Target, an iron-only hydrogenase system regulator from an Actinomycetota bacterium: MTSKSHLTARALVLASGPDNPAAAEVVSKTLSQFVYELIELQRIDLGGRTIIALLIAHDPAHFEAIRLDLEKMGPETNLDIAILEIED

Starting design, a 91-residue minibinder: SPEERAKREIVRIRRRALGVLKDDIDDLRENGGSEEEVERGFDYALRVAQIAIRAARGTISEETAIEEFRALAREVGDPEVRARLEAIVAE

Predicted structure:
Amino acid sequence: MTSKSHLTARALVLASGPDNPAAAEVVSKTLSQFVYELIELQRIDLGGRTIIALLIAHDPAHFEAIRLDLEKMGPETNLDIAILEIED
Amino acid sequence: SPEERAKREIVRIRRRALGVLKDDIDDLRENGGSEEEVERGFDYALRVAQIAIRAARGTISEETAIEEFRALAREVGDPEVRARLEAIVAE
């Protein structure tokens, strides 16, 4: 079990597109392989389409692995997915 | 660094702009706004989200993203919503 003391970086995970499969589930399943903390979720839905953002705390050493895994999921799920690294 | 400041600006603008647009969409739904008005609000929100995603992917520069946010804010027809968005994208 990884210590939360390593969650020293913040990132914004962005997704938009069709909500089938559910975008929040796609993103959270991808992130579940990493230790992270969800700080905030924004979500807007209309007619089977969604816009979501997850503000997370993460281990800075994991950022590139998180980014690559998220980028792989975009084409597979027809979602526009990206991650922005931010400073505290 | 200038790059780090630009990234923080993109995150700030996206978060606040989507908050404004979500509030507007919710108000329209509760107060009998037309389906067309709700759809237009969502389309603006989608464009905000897409600008941030393109910048995150490196498809556009952070400077270009900020310019696109400014242009989008000016396009919004509802004067109250436009004023709030313009304030967010101003320095």

The site is a set of target strands and an adjoining loop. Hydrophobic L12, L14, I44, I51, A82 and L84 lie among polar and charged residues, including E40, Q42, R49 and D80. The binder meets this surface with two helices. All structures and outcomes here are computed, and none has been confirmed by experiment.

Round 1 tests Q50M in helix 2. Carrying it, the binder is predicted to bind far worse than the starting design, and no reliable complex emerges. The original glutamine only grazes target D80. Methionine cannot donate a hydrogen bond to that carboxylate, which may matter, but so light a contact does not explain so large a loss.

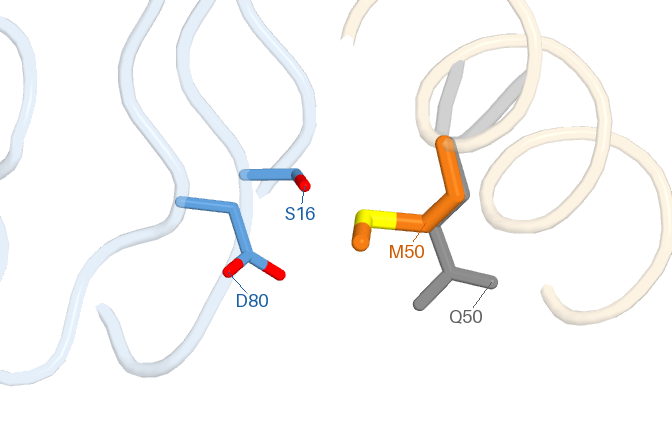
Q50M overlaid on the earlier pose near target S16 and D80, with the old side chain gray, the new one orange and target residues blue. Dashes in these pictures mark polar contacts in a single prediction; a bond that most other predictions lack is treated as absent in the text.

In round 2, the prediction for L46F is far weaker binding than the starting design. The helix 2 leucine rests on target I51, while phenylalanine also reaches S16, G17 and R49. Binder Q50 and R57 gain hydrogen bonds, but R14 and R15 lose theirs to target Q42, and binder E39 loses its salt bridge to target R49. The larger ring seems to shift the fit across both helices.

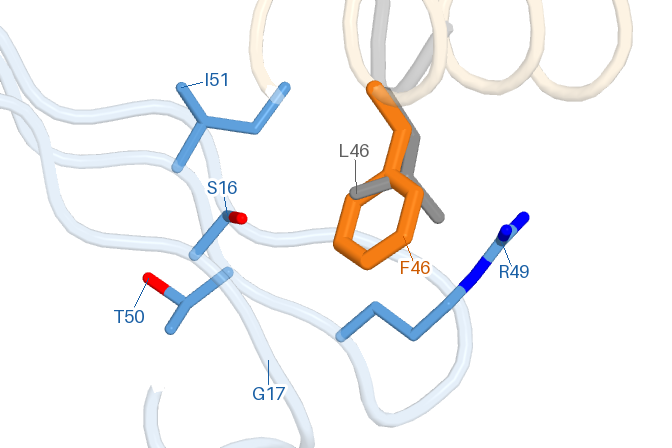
L46F beside target S16, G17, R49 and I51.

With the starting design as the baseline, I53H in round 3 sharply lowers predicted affinity. The isoleucine, on helix 2, lies against target L14, D80 and A82, and the histidine variant has no dependable placement. A flat, polar ring is probably a poor substitute for a branched hydrocarbon on this largely nonpolar patch.

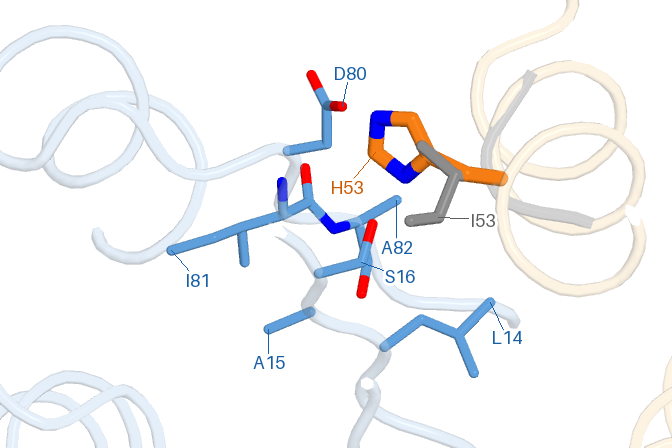
I53H overlaid on the earlier pose near target L14, D80 and A82.

For round 4, consider A52G, which greatly worsens modelled binding and leaves the complex unresolved. The alanine only brushes target L14, so lost contact is a thin explanation. Glycine favors helices much less than alanine does and may loosen helix 2.

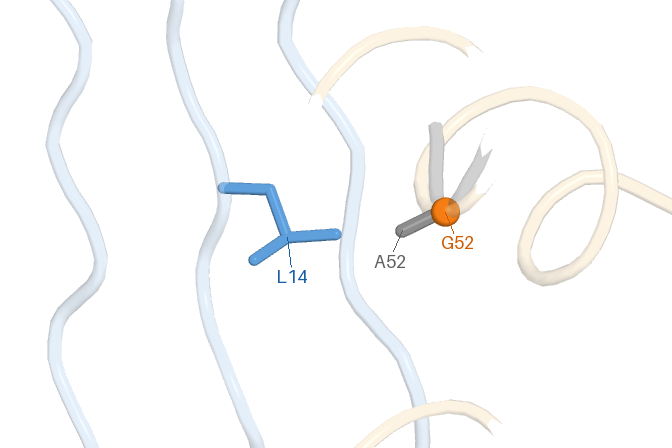
A52G overlaid on the earlier pose near target L14.

With R57E in round 5, the binder appears in the prediction to hold the target far less tightly, with no convincing pose. The arginine, late in helix 2, lies against target D80 and forms a salt bridge with it. Glutamate cannot supply that partnership, and would presumably be repelled by the aspartate.

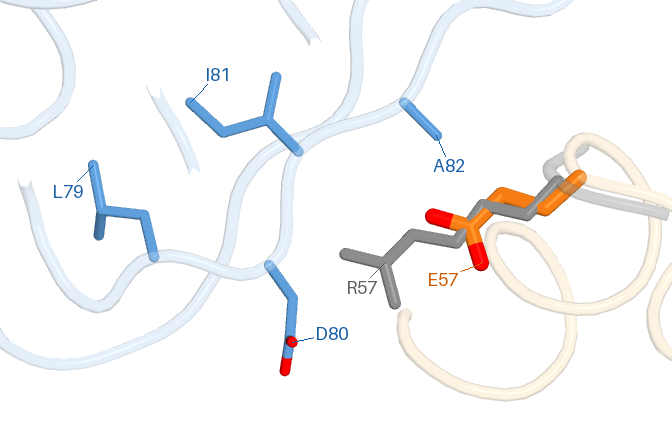
R57E overlaid on the earlier pose near target D80, I81 and A82.

Round 6 turns to helix 1 with E4D. Carrying this mutation, the binder is essentially unchanged in predicted binding. Glutamate touches target E87 despite their like charges. The shorter aspartate gives up the touch but keeps its negative charge nearby, so little of consequence seems to change. The starting design remains the best so far.

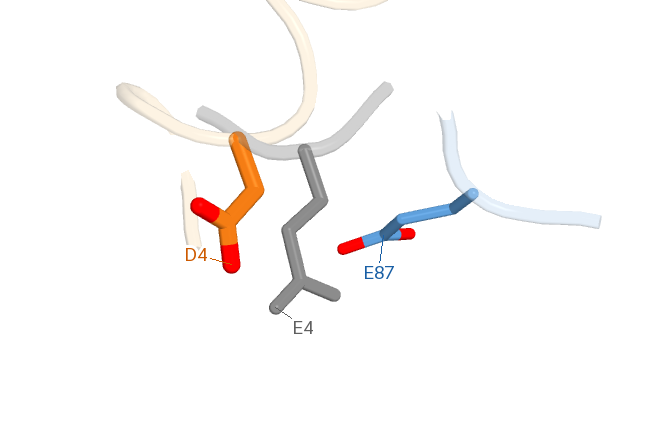
E4D beside target E87.

According to the prediction in round 7, the A56G variant binds far worse than the starting design and cannot be placed with confidence. The alanine's methyl group sits on target L84. Removing it takes away a small hydrophobic contact and makes helix 2 more flexible, and either effect could contribute.

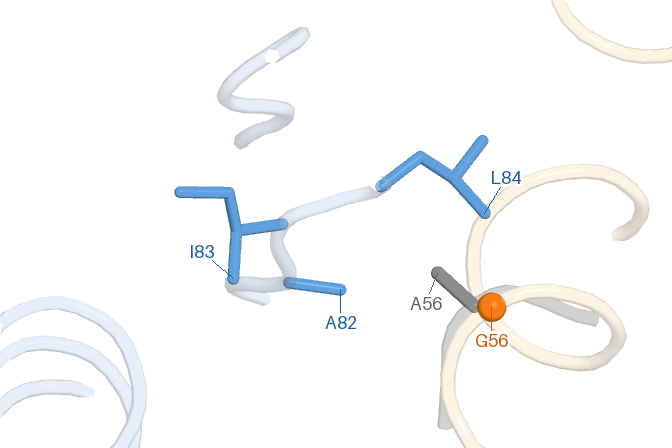
A56G overlaid on the earlier pose near target A82, I83 and L84.

Against the same baseline, R15T in round 8 lowers computed affinity. From helix 1, the arginine makes a salt bridge with target E40 and a hydrogen bond, involving backbone, with Q42. Short, uncharged threonine makes neither and merely skims L12. Binder R14 also loses its bond to Q42, and V11 leaves L12. A new bond from binder R57 to the target's I81 backbone evidently does not compensate.

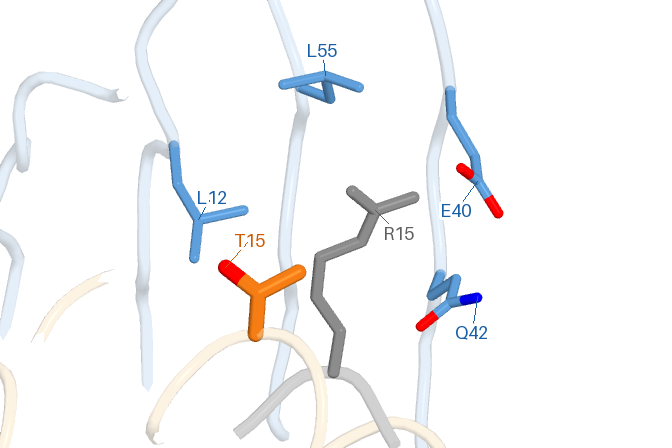
R15T beside target L12, E40, Q42 and L55.

In round 9, consider G19P, which improves modelled binding. The helix 1 glycine hardly meets target Q42, whereas the proline ring rests against it. Binder K22 now also contacts Q42, I25 reaches target I44, and R14 moves from target L14 to L84. R14 gives up its bond to Q42, and V11 its contact with L12. Proline usually disrupts helices, but here its rigid ring may add surface and help angle the helix toward the target. The G19P variant becomes the best design so far and the base for further mutation.

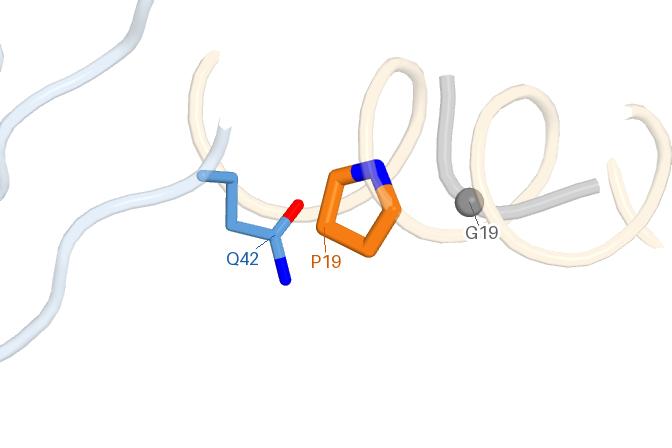
G19P beside target Q42.

With Y44E in round 10, the binder is expected to bind less tightly than the best design so far. Neither residue at this helix 2 position keeps steady contact with the target, so contacts offer no explanation. The tyrosine may support the binder's own fold.

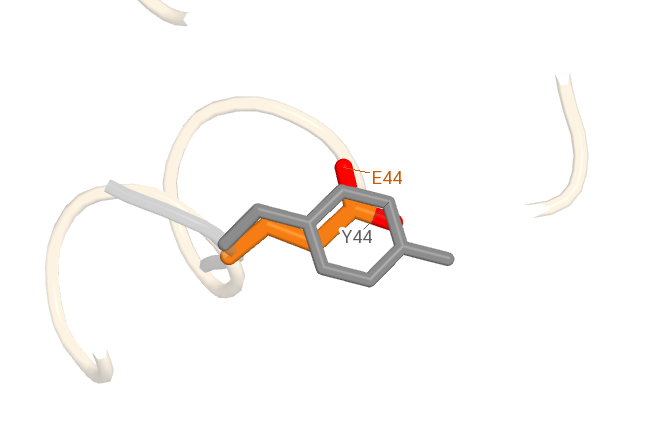
Y44E, with no target residue close enough to be drawn.

Round 11 tests R57W. Carrying it, the binder is severely impaired in predicted binding and finds no reliable pose. In the G19P design, the arginine donates a hydrogen bond to the backbone of target I81. Tryptophan has a donor too, but it is fixed in a bulky, uncharged ring that probably cannot match arginine's flexible reach.

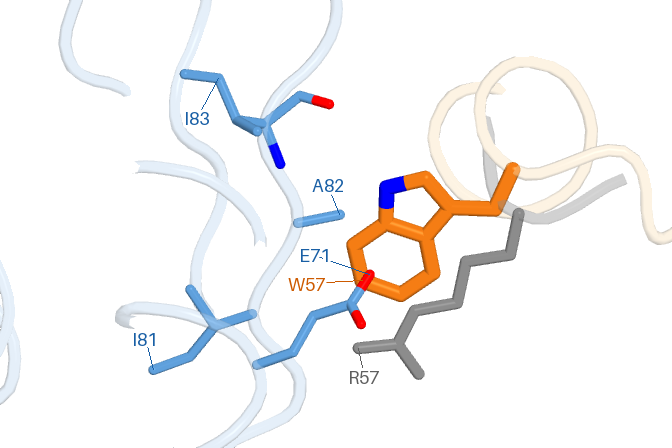
R57W overlaid on the earlier pose near target E71, I81, A82 and I83.

The prediction for round 12 has the I53Y variant binding far worse than the best design so far, with its placement uncertain. Isoleucine still sits against target L14, D80 and A82 in the parent design. Tyrosine fares as histidine did, suggesting that this spot suits a compact aliphatic group better than a ring bearing polar atoms.

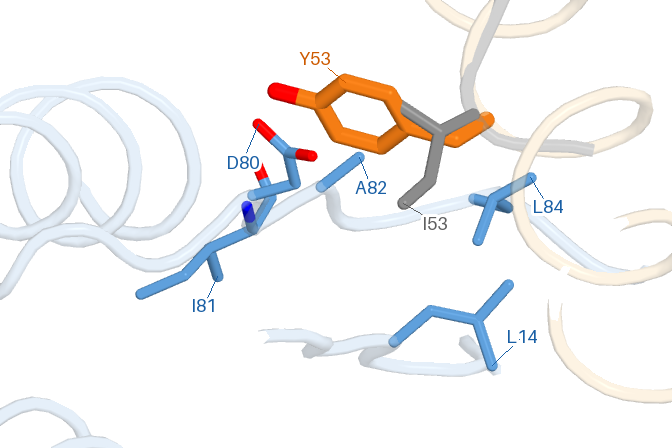
I53Y overlaid on the earlier pose near target L14, D80, A82 and L84.

With the best design so far as the baseline, A45I in round 13 steeply lowers predicted affinity, and no credible complex forms. The helix 2 alanine lightly touches target I44 and I51. Isoleucine suits those neighbors chemically, but its branched side chain may need more room than there is.

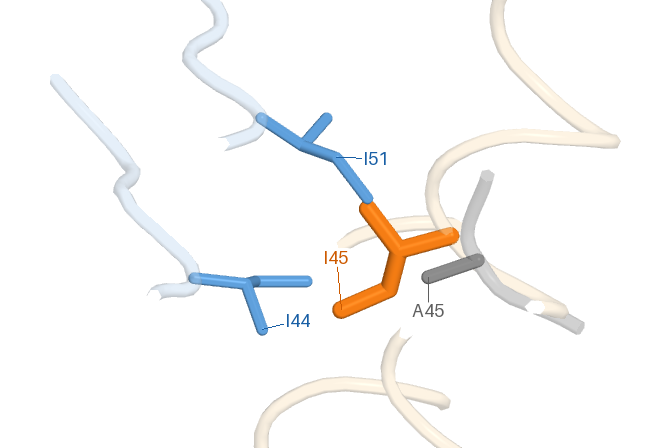
A45I overlaid on the earlier pose near target I44 and I51.

For round 14, consider F42L, which greatly weakens computed binding and leaves the pose in doubt. The phenylalanine on helix 2 spreads across target I44, D45, L46, R49, T50 and I51. Leucine is also hydrophobic, but it probably cannot cover the same broad patch as a flat aromatic ring.

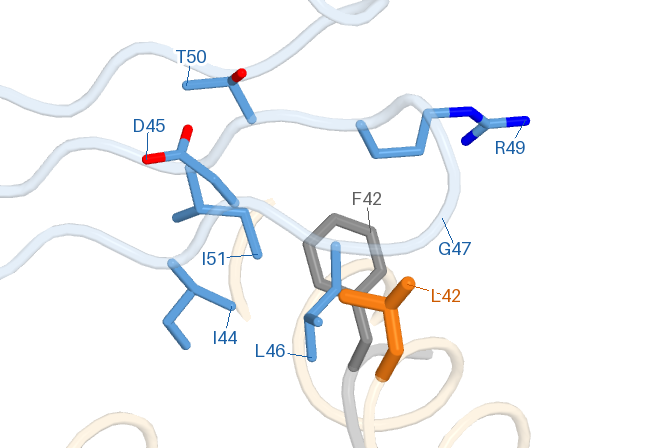
F42L beside target I44, D45, L46, R49, T50 and I51.

With R57N in round 15, the modelled binder appears to bind far less tightly, again without a trustworthy pose. Asparagine can donate hydrogen bonds, but is likely too short to reach the target's I81 backbone as arginine does. Taken with the glutamate and tryptophan variants, this points to a need for length and positive charge together.

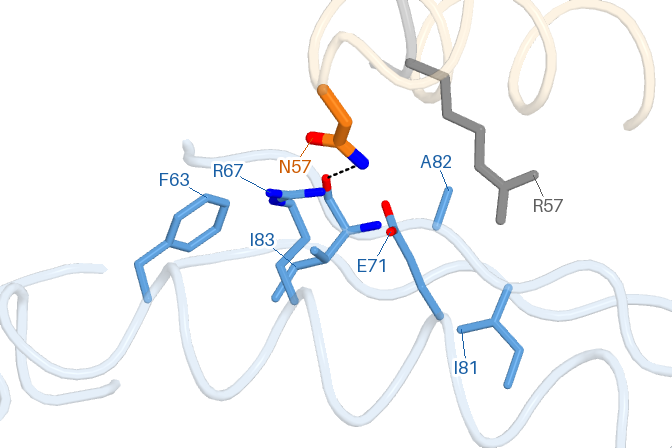
R57N overlaid on the earlier pose near target E71, I81, A82 and I83.

Round 16 tests A49Q in helix 2. Carrying it, the binder is predicted to bind far better than the best design so far. Alanine only just reaches target L14 and I51. Glutamine lies against both, extends to S16, and hydrogen bonds to the backbone of target A15 and I52. It plausibly fills a gap, with its methylene groups against the hydrophobic side chains and its amide satisfying backbone groups on the strands.

Elsewhere, binder R8 meets target E87 and V11 meets L84, while E4 comes near the like charge of E87. Binder R14 lets go of target L84, and K22 of Q42. A49Q is kept alongside G19P in the new best design so far.

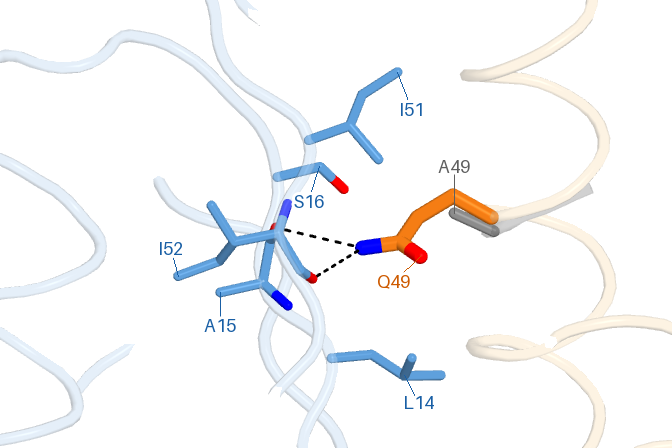
A49Q beside target L14, A15, S16, I51 and I52.

According to the prediction in round 17, the A56L variant binds worse than that design. Leucine keeps alanine's contact with target L84 and adds A82. However, binder R8 loses target E87, E4 moves away from it, and V11 loses I86. The extra bulk may push the start of helix 1 away from the target's loop. With glycine also unfavorable, alanine looks well sized for this position.

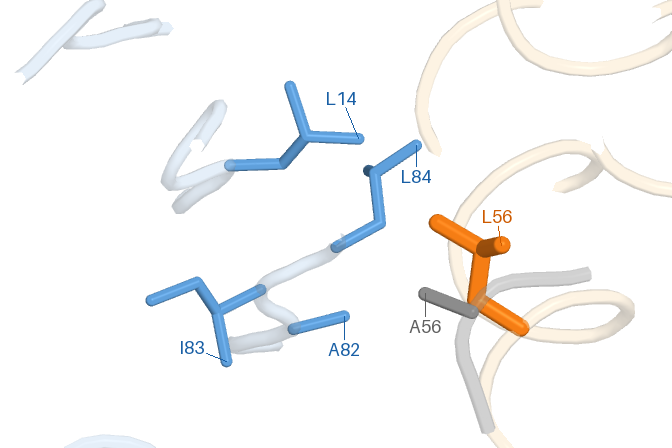
A56L beside target L14, A82, I83 and L84.

With the best design so far as the baseline, I10L in round 18 leaves predicted affinity about level. Both side chains only graze target L84 from helix 1. Binder K7 gains a salt bridge with target E87, while R14 loses contact with L14. This marginal position seems to accept either isomer, and the mutation is not carried forward.

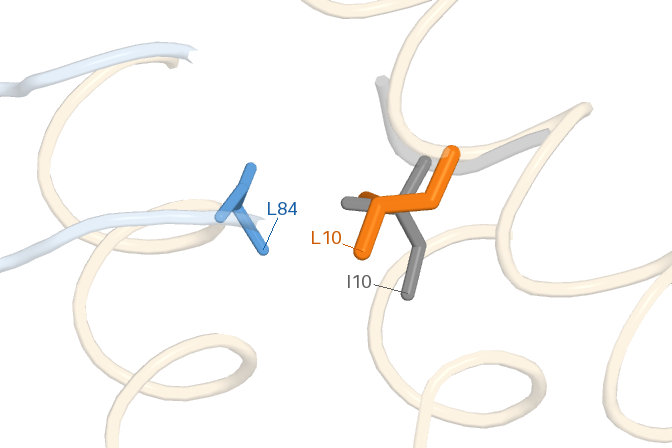
I10L beside target L84.

The best design overall combines G19P and A49Q. Its interface is modelled with confidence, and it is predicted to bind far better than the start.

Final design: SPEERAKREIVRIRRRALPVLKDDIDDLRENGGSEEEVERGFDYALRVQQIAIRAARGTISEETAIEEFRALAREVGDPEVRARLEAIVAE

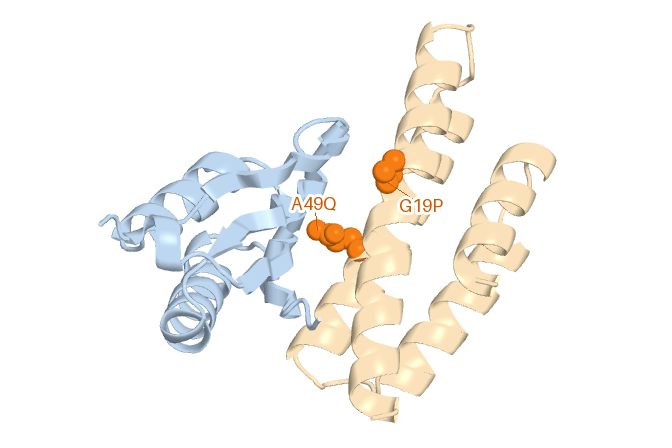
The final complex, with the target pale blue, the binder pale orange and the side chains of P19 and Q49 as orange spheres.

The predictions favor a binder whose helix 2 fits the target's strands closely. It needs a broad aromatic at 42 over the target patch from I44 to I51, leucine at 46 on I51, and isoleucine at 53 against L14 and A82. Glutamine at 49 combines hydrophobic contact with bonds to the target backbone, and alanine is preferred at 45, 52 and 56. Around target D80, the favored residues are glutamine at 50, which hydrogen bonds to it in the final design, and arginine at 57, which forms a salt bridge. On helix 1, arginine at 15 serves target E40 and Q42, and proline at 19 rests on Q42, while positions 4 and 10 tolerate the conservative changes tried.

The same predictions argue against glycine at 52 or 56, extra bulk at 45, 46 or 56, polar rings at 53, and a smaller side chain at 42. They also discourage methionine at 50, giving up arginine at 15 or 57, and replacing tyrosine 44 with glutamate. Touching more of the target is no guarantee of better predicted binding: a larger side chain is favored where it fits the available space and matches the groups that line it.